Biochemist: How does a small helical binder grip a site where exposed aromatic rings sit among charged side chains and flexible-looking loops? It has to cover greasy surfaces while leaving polar groups with suitable partners. The target is an arthropod low molecular weight phosphotyrosine protein phosphatase.

The target sequence is MSNTKKKALFICLGNICRSPIAEGVFQKTVNDLNLGDEWEIDSAAIGGWHVGNPPDWRALDTLKKHNVPYNNHARQITAADFNYYDYIFGMDEANMKDLNKRAPKDSKAKLLLFGDFDPQGDRIIRDPYYDSDSKGFEKCYEQSVRCSKGFLEHIQKEEK

The starting minibinder is SEDDLSADEQYERRLQGMSLAKLRAMLAAILREEGELSSERDRRFARRLRRMLRRVIRRKEEEQ

Computed backbone of the complex, before any changes:
Amino acid sequence: MSNTKKKALFICLGNICRSPIAEGVFQKTVNDLNLGDEWEIDSAAIGGWHVGNPPDWRALDTLKKHNVPYNNHARQITAADFNYYDYIFGMDEANMKDLNKRAPKDSKAKLLLFGDFDPQGDRIIRDPYYDSDSKGFEKCYEQSVRCSKGFLEHIQKEEK
Amino acid sequence: SEDDLSADEQYERRLQGMSLAKLRAMLAAILREEGELSSERDRRFARRLRRMLRRVIRRKEEEQ
């Protein structure tokens, strides 16, 4: 136990569109609540084809427009992640299928659909990768804000 | 005009700015991993990117 922080990992297929937005938004949300010292936050991909790449420019633009700092690059999830992180969030059901398939038998991470924490019930954060504009990225931002707050409220109640 | 390009064509233009070595690494990763994806939707997403990468790589190779 070299680290007392809660640890969250955000996952999507490629780690350049959705999970960077979720990571950045969650980090900003905990910082705004004065909980930043309590959390270690990262993101990663199911697939390895974007490893080393920055996020899609539309994701970066969306974060910048909302004053959310972001300076991370794509990486692929590893087996070790399932025992390092307390919470691993998928963006959609396909992500959850792959996470459950990849999780080692001794995994300690809770595998959660991020959208389950959206008080508006919009459970799926759709992959906007092939969109021709930025509207899907803006929706991902909005969902990430709601889900970040909803999740934090959920675990606060559980800690009582 | 550029506004009339398909979503694939718009994305291919962005890939054109990447090095040939990086594009080849991306393609190789897709070829290794595409079959391991759990959903047909994600396999289709990966195949679509593979096609775009092959087109961009071919174009850049012709420029060399």
């Amino acid at each position: 136990m070299s680290n007392t922080k809660k640890k969250a990992l955000f996952i999507c297929l490629g780690n350049i569109c959705r999970s960077p937005i979720a990571e950045g938004v969650f980090q900003k949300t905990v910082n705004d609540l004065n909980l930043g010292d309590e959390w270690e936050i990262d993101s990663a991909a199911i697939g390895g084809w974007h490893v080393g790449n920055p996020p899609d420019w539309r994701a970066l633009d969306t974060l910048k427009k909302h004053n959310v700092p972001y300076n991370n690059h794509a990486r692929q999830i590893t087996a070790a992640d399932f025992n390092y992180y307390d919470y691993i969030f998928g963006m959609d059901e396909a992500n959850m299928k792959d996470l459950n398939k990849r999780a080692p038998k001794d995994s300690k991470a809770k595998l959660l659909l991020f959208g389950d924490f959206d008080p508006q019930g919009d459970r799926i954060i759709r992959d906007p990768y092939y969109d021709s504009d930025s509207k899907g990225f803006e929706k991902c931002y909005e969902q990430s804000v709601r889900c970040s707050k909803g999740f934090l409220e959920h675990i606060q109640k559980e800690e009582k | 005009s550029e506004d009339d390009l398909s979503a694939d064509e718009q994305y291919e233009r962005r890939l054109q700015g990447m090095s040939l070595a990086k594009l080849r690494a991306m393609l190789a990763a897709i070829l290794r991993e595409e079959g391991e994806l759990s959903s047909e939707r994600d396999r289709r997403f990966a195949r679509r990117l593979r096609r775009m990468l092959r087109r961009v790589i071919r174009r850049k190779e012709e420029e060399q």

Structural biologist: Every structure and outcome here comes from computation, with no assay behind it. Each design is compared with the baseline, the best binder so far. Edited residues belong to the binder, and the partners they touch belong to the target.

Biochemist: Take isoleucine 30 to methionine with leucine 37 to phenylalanine. Ile30 rests on the target's Trp49, and Leu37, in a loop, on Leu13 and Trp49. Would binding be unaffected?

Structural biologist: No, it is predicted to drop. Both keep their partners, and Phe37 also reaches Ile46 and Gly47, but binder Ser38 stops packing against Asp98. The ring may crowd the loop, though either edit could be responsible.

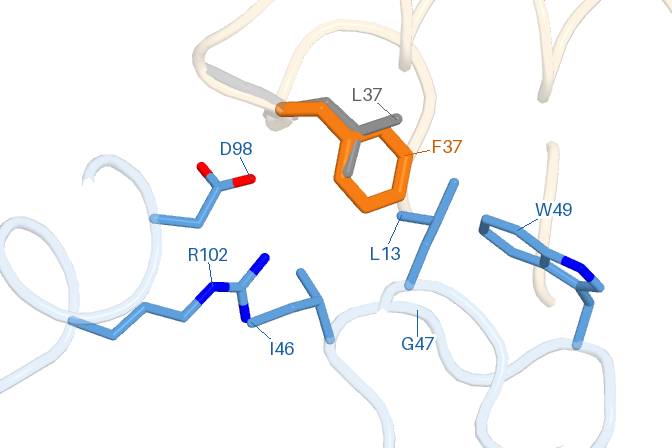
Leucine 37 to phenylalanine near Leu13, Ile46, Gly47 and Trp49, with the old side chain gray, the new one orange and target residues blue. Dashes in these pictures mark polar contacts in a single prediction; only those that persist from model to model count as bonds in the text.

Biochemist: Next is isoleucine 30 to tryptophan with serine 38 to lysine. Ile30 touches Trp49, while the loop's Ser38 lies against Lys97 and hydrogen-bonds to Asp98. Could these weaken the interaction?

Structural biologist: Yes, the predicted loss is large. Trp30 still meets Trp49, but Lys38 loses the Asp98 hydrogen bonds and sits near the positive Lys101, and the binder shifts position. Repulsion, extra bulk or both may be at work.

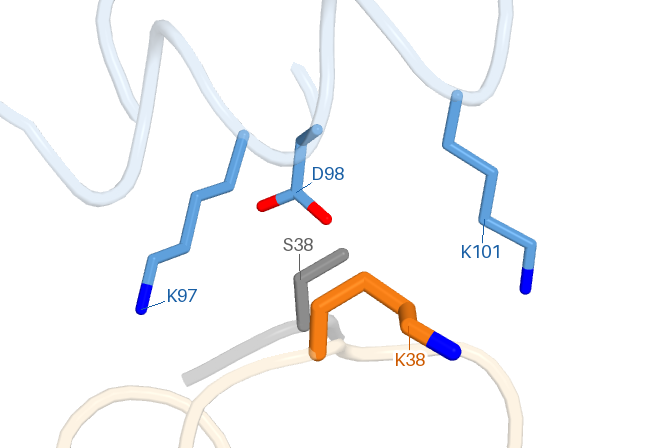
Serine 38 to lysine, with target Lys97, Asp98 and Lys101.

Biochemist: In the first helix, Asp8 grazes Tyr130, while Arg14 forms a salt bridge with Asp56 and lies on Trp57 near Arg58. Characterise aspartate 8 to asparagine with arginine 14 to glutamine.

Structural biologist: Predicted binding is essentially unchanged. Asn8 has no stable partner, and Gln14 only brushes Asp56 and Trp57. Relief from Arg58's positive charge may offset the lost salt bridge.

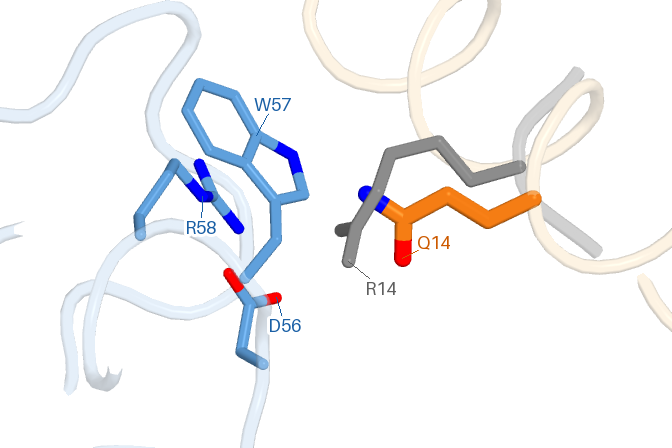
Arginine 14 to glutamine, with target Asp56, Trp57 and Arg58.

Biochemist: The loop residue Met18 hardly reaches Asn53. Is methionine 18 to tyrosine worth synthesizing for tighter binding?

Structural biologist: Probably not, as computed binding stays level. Tyr18 packs against Asn53 and hydrogen-bonds to it, but that seems to add little, so the edit is not kept.

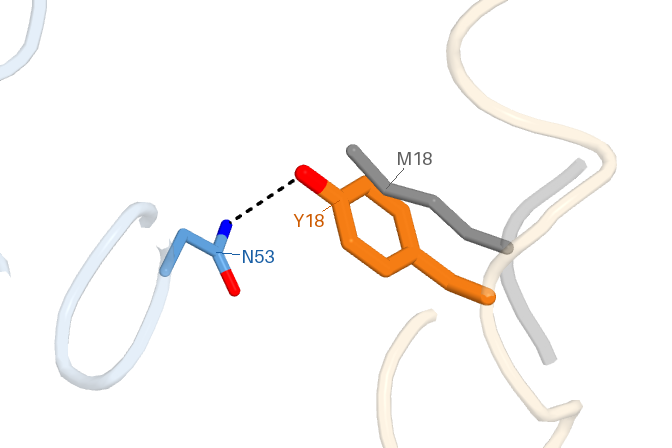
Methionine 18 to tyrosine, beside target Asn53.

Biochemist: Now combine methionine 18 to tyrosine with phenylalanine 45 to histidine. Met18 skims Asn53. Phe45, in the third helix, contacts Leu13, Asp127 and Tyr130, with a backbone hydrogen bond to Tyr130. Worse or better?

Structural biologist: Better, in the prediction, and both edits enter the baseline. Tyr18 rests on Asn53. His45 keeps the Leu13 and Tyr130 contacts, adds Tyr129 and hydrogen-bonds to Asp127, although binder Arg41 loses its salt bridge with Asp92. Since Tyr18 alone made no difference, histidine is the likelier cause: it remains a flat ring while giving the carboxylate a donor that phenylalanine lacks.

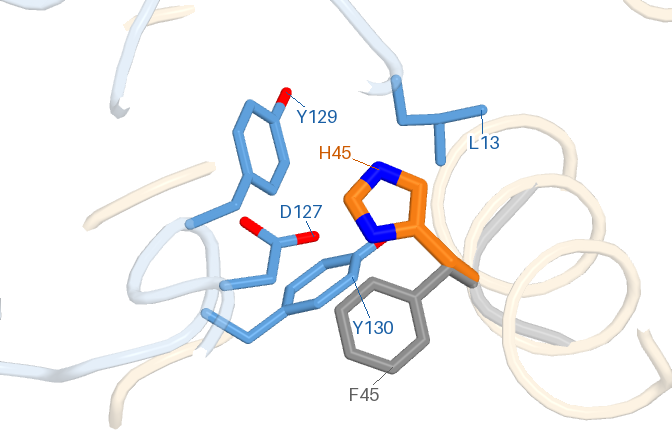
Phenylalanine 45 to histidine, among target Leu13, Asp127, Tyr129 and Tyr130.

Biochemist: Gln10, in the first helix, hydrogen-bonds to the backbone of Ser132. Is glutamine 10 to glutamate predicted to bind more strongly?

Structural biologist: No, it appears comparable. Glu10 loses the bond and scarcely meets Ser132, suggesting that this contact contributes little.

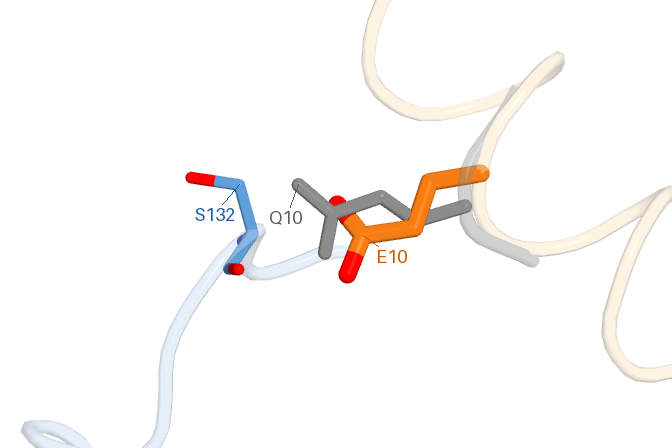
Glutamine 10 to glutamate, beside target Ser132.

Biochemist: Nearby, Ala7 sits against Ser132. Would alanine 7 to serine leave binding unaffected?

Structural biologist: Yes, essentially, in the model. Ser7 makes no lasting contact, and binder Arg41 regains its salt bridge with Asp92. Neither change seems to matter much.

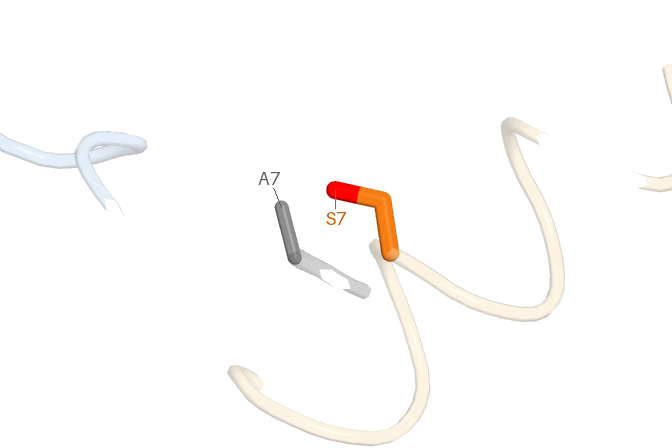
Alanine 7 to serine, with the old binder laid onto the new pose and no target residue close enough to draw.

Biochemist: The baseline's Tyr18 leans on Asn53. Could tyrosine 18 to threonine weaken the interaction?

Structural biologist: Unlikely, since predicted binding stays similar. The shorter threonine loses steady contact with the target at no evident cost, which further points to His45 as the source of the earlier gain.

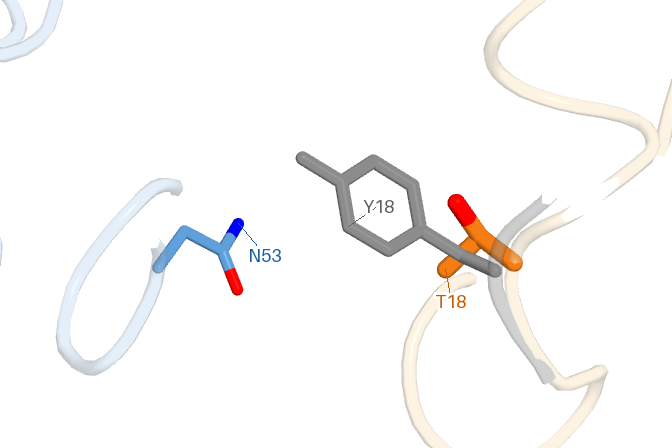
Tyrosine 18 to threonine, near target Asn53.

Biochemist: Gln10 hydrogen-bonds to the Ser132 backbone, and Lys22, in the second helix, to Asn53. Characterise glutamine 10 to asparagine with lysine 22 to arginine.

Structural biologist: Binding is computed to be about the same. Asn10 loses its partner, while Arg22 bonds to Asn53 and the Val51 backbone. Binder Tyr11 also moves from Tyr129 to Tyr130 and Asp131. Either long, positive donor seems to serve at position 22.

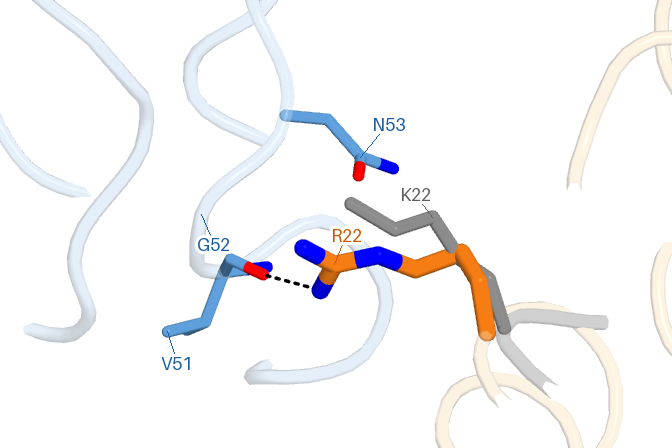
Lysine 22 to arginine, with target Val51, Gly52 and Asn53.

Biochemist: Ala29, in the second helix, touches Trp49, and Met52, in the third, touches Tyr130. Is alanine 29 to methionine with methionine 52 to leucine worth making for tighter binding?

Structural biologist: Probably not; predicted binding looks unchanged. Met29 covers Gly48 as well as Trp49, while Leu52 only grazes Tyr130. The effects could be small, or could cancel.

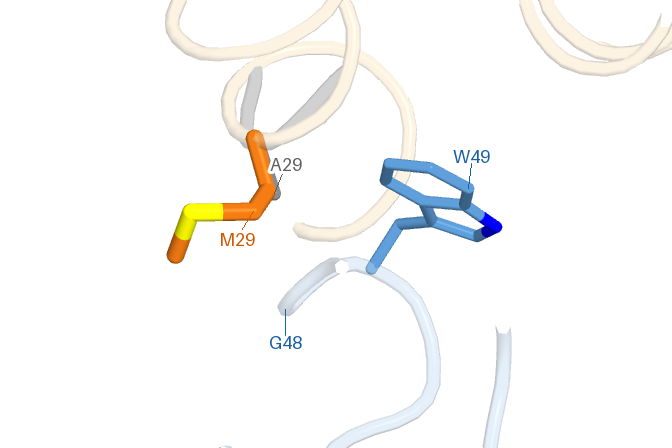
Alanine 29 to methionine, with target Gly48 and Trp49.

Biochemist: Ile30 lies against Trp49. Is binding worse or better with isoleucine 30 to valine?

Structural biologist: Neither, according to the prediction. Val30 still reaches Trp49, though binder Ala46 no longer does. A slightly smaller branched side chain apparently suffices.

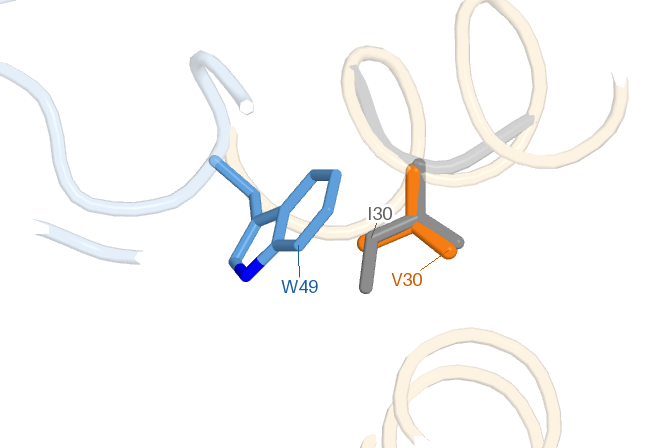
Isoleucine 30 to valine, beside target Trp49.

Biochemist: Consider serine 38 to aspartate with arginine 48 to isoleucine. Ser38 touches Lys97 and hydrogen-bonds to Asp98, and Arg48, in the third helix, lies on Tyr130. Is stronger binding predicted?

Structural biologist: No, it is predicted to be far weaker. Ile48 still contacts Tyr130. Asp38 gains a salt bridge with Lys101, but trades the Asp98 hydrogen bonds for a clash of negative charges, and binder His45 loses its bond to Asp127. With lysine earlier and aspartate here, position 38 may need a small neutral donor, although each came with another edit.

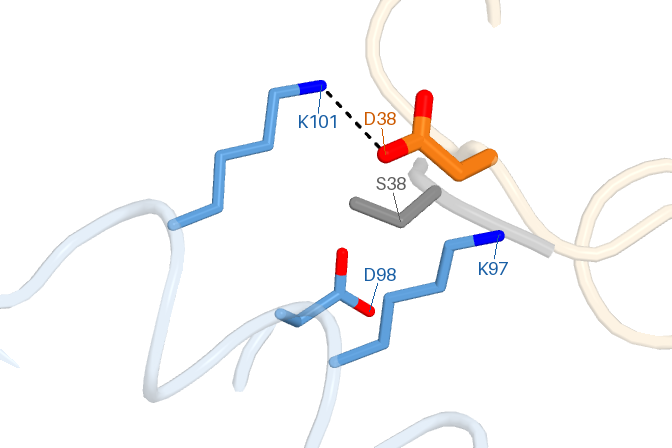
Serine 38 to aspartate, with target Lys97, Asp98 and Lys101.

Biochemist: Its loop neighbour Ser39 rests against Ala94. Would serine 39 to valine leave binding unaffected?

Structural biologist: Yes, it is expected to hold steady. Val39 makes the same contact, so the hydroxyl seems dispensable here.

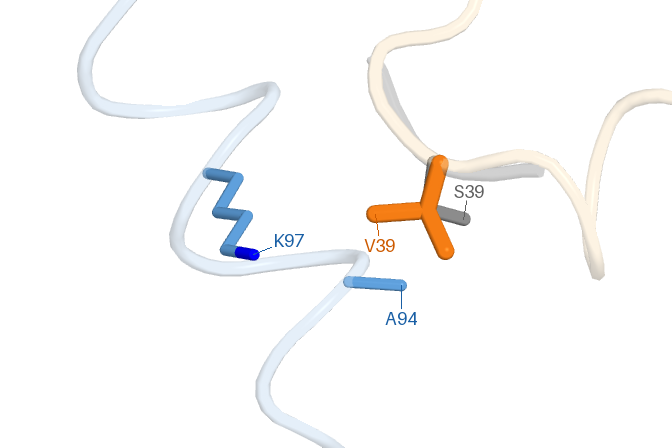
Serine 39 to valine, with target Ala94 and Lys97.

Biochemist: Leu31, in the second helix, has no regular target partner. Binder Leu49, in the third, touches the target's Trp49 and makes a backbone hydrogen bond to Tyr130. Could leucine 31 to glutamate with leucine 49 to isoleucine weaken the interaction?

Structural biologist: Yes, the model suggests it does. Glu31 stays out of contact, and Ile49 swaps its predecessor's partners for Tyr129. Binder Leu37 also leaves Trp49, and His45 loses its Asp127 bond. Isoleucine's branching may fit poorly, or the new charge may unsettle the binder's own fold.

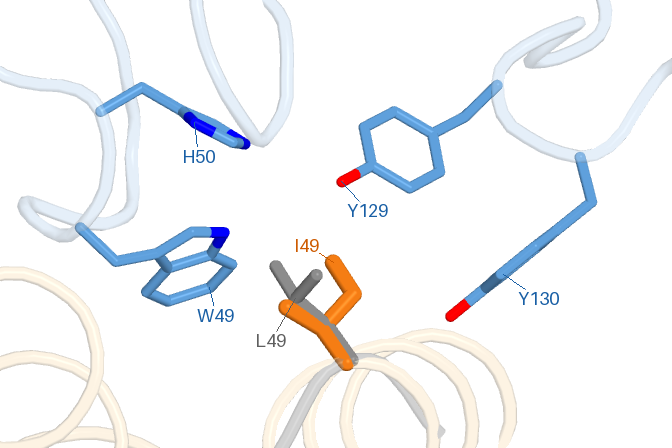
Leucine 49 to isoleucine, with target Trp49, His50, Tyr129 and Tyr130.

Biochemist: Back to Ala29, which touches Trp49. Characterise alanine 29 to isoleucine.

Structural biologist: Unchanged binding is the prediction. Like methionine, Ile29 adds contact with Gly48. There seems to be room here, but little reward for filling it.

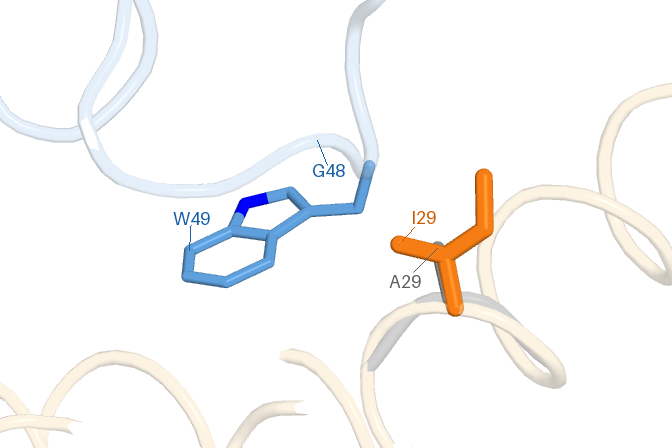
Alanine 29 to isoleucine, with target Gly48 and Trp49.

Biochemist: Tyr11, in the first helix, packs against Tyr129 and hydrogen-bonds to it. Is tyrosine 11 to isoleucine worth synthesizing for tighter binding?

Structural biologist: Yes, likely, as predicted binding improves, and Ile11 joins the baseline. It gives up the hydrogen bond but nestles against both Tyr129 and Tyr130. A compact hydrophobic side chain probably fits these adjacent rings better than another tyrosine does.

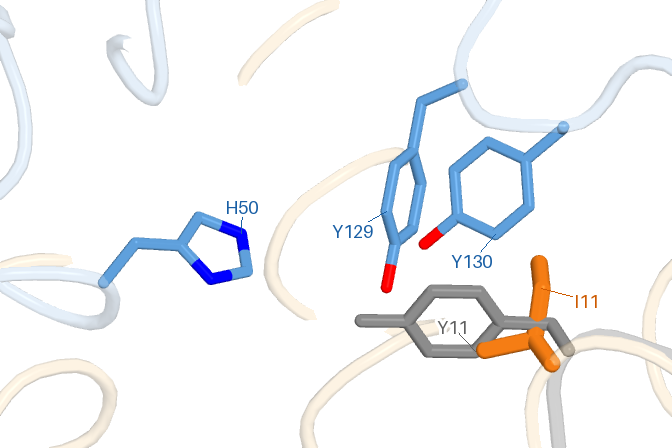
Tyrosine 11 to isoleucine, with target His50, Tyr129 and Tyr130.

Biochemist: In this baseline, Gln10 packs against Ser132 and bonds to its backbone, and Ile30 still meets Trp49. Is binding worse or better with glutamine 10 to asparagine and isoleucine 30 to valine?

Structural biologist: Neither, as modelled. Asn10 barely reaches Ser132 and Val30 stays on Trp49, in keeping with the earlier tolerance for shortening them.

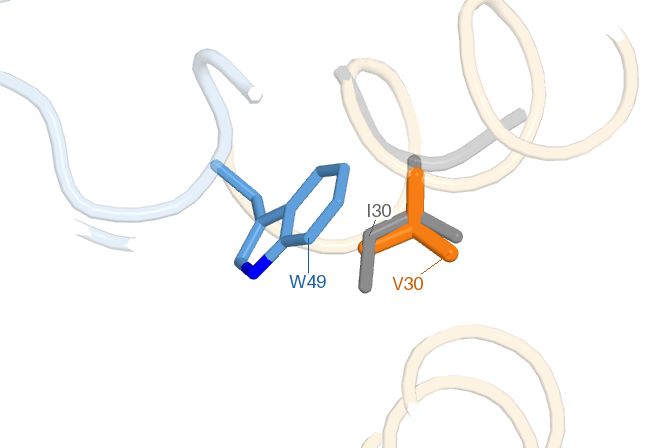
Isoleucine 30 to valine, next to target Trp49.

Biochemist: Arg14 still pairs with Asp56 and lies on Trp57, close to Arg58. Is arginine 14 to methionine predicted to bind more strongly?

Structural biologist: No, it looks comparable. Met14 only brushes Asp56, while binder Ala7 picks up Tyr130. As with glutamine, attraction and repulsion disappear together, perhaps leaving little net change.

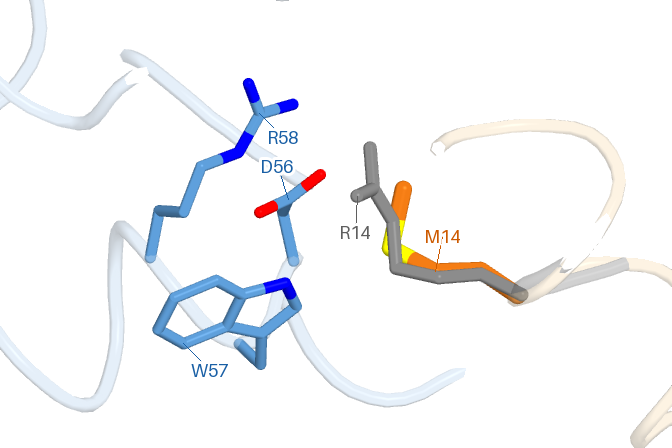
Arginine 14 to methionine, with target Asp56, Trp57 and Arg58.

Biochemist: Would glutamine 10 to asparagine alone leave binding unaffected, given Gln10's packing and hydrogen bond with Ser132?

Structural biologist: Yes, predicted binding is much the same. Asn10 loses the bond and only skims Ser132, so this contact again seems optional.

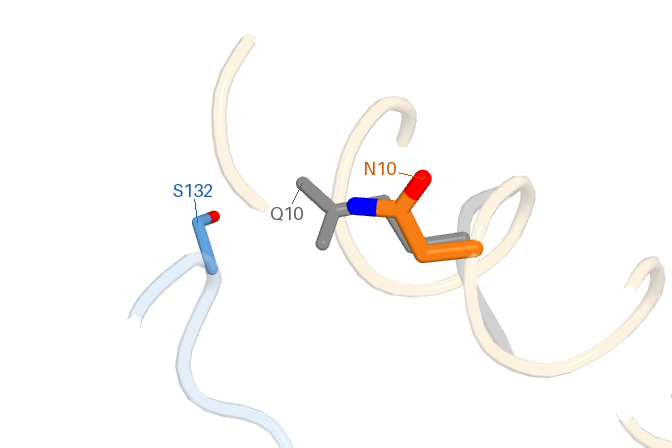
Glutamine 10 to asparagine, near target Ser132.

Biochemist: Which design comes out best overall?

Structural biologist: The one carrying tyrosine 11 to isoleucine, methionine 18 to tyrosine and phenylalanine 45 to histidine. It is predicted to bind better than the start, with a confidently modelled interface.

Its sequence is SEDDLSADEQIERRLQGYSLAKLRAMLAAILREEGELSSERDRRHARRLRRMLRRVIRRKEEEQ

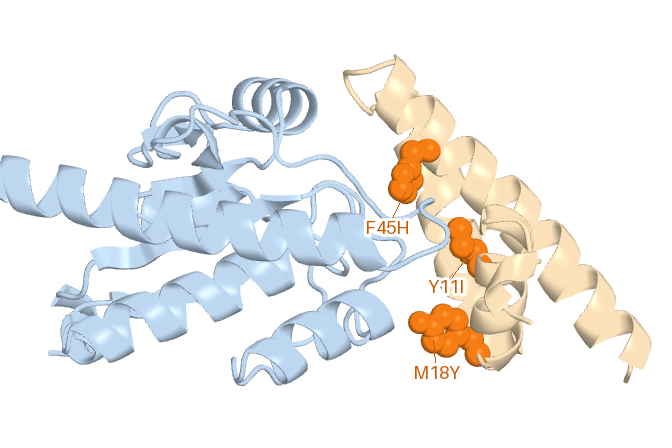
The final complex, with the target pale blue, the binder pale orange and the side chains that differ from the start as orange spheres.

Biochemist: So what does this target want from a binder?

Structural biologist: The predictions favor hydrophobic cover for its aromatic rings, with well-placed donors for its aspartates. That means a compact nonpolar side chain at binder position 11 against Tyr129 and Tyr130, and a hydrogen-bonding ring at 45 beside Asp127. They also favor keeping serine at 38 for Asp98, isoleucine or valine at 30 and leucine at 37 against Trp49, and leucine at 49 by the tyrosines. Binder Glu33 bonds to Gly48 and Gln76, but its importance is untested. Positions 7, 10, 14, 18, 29 and 39 tolerate the changes tried, so extra contacts there promise little.

The main things to avoid are either charge at 38 and extra bulk at 30 or 37, along with glutamate at 31, isoleucine at 48 and isoleucine at 49. All of these warnings come from paired edits, so the blame for each predicted loss remains uncertain.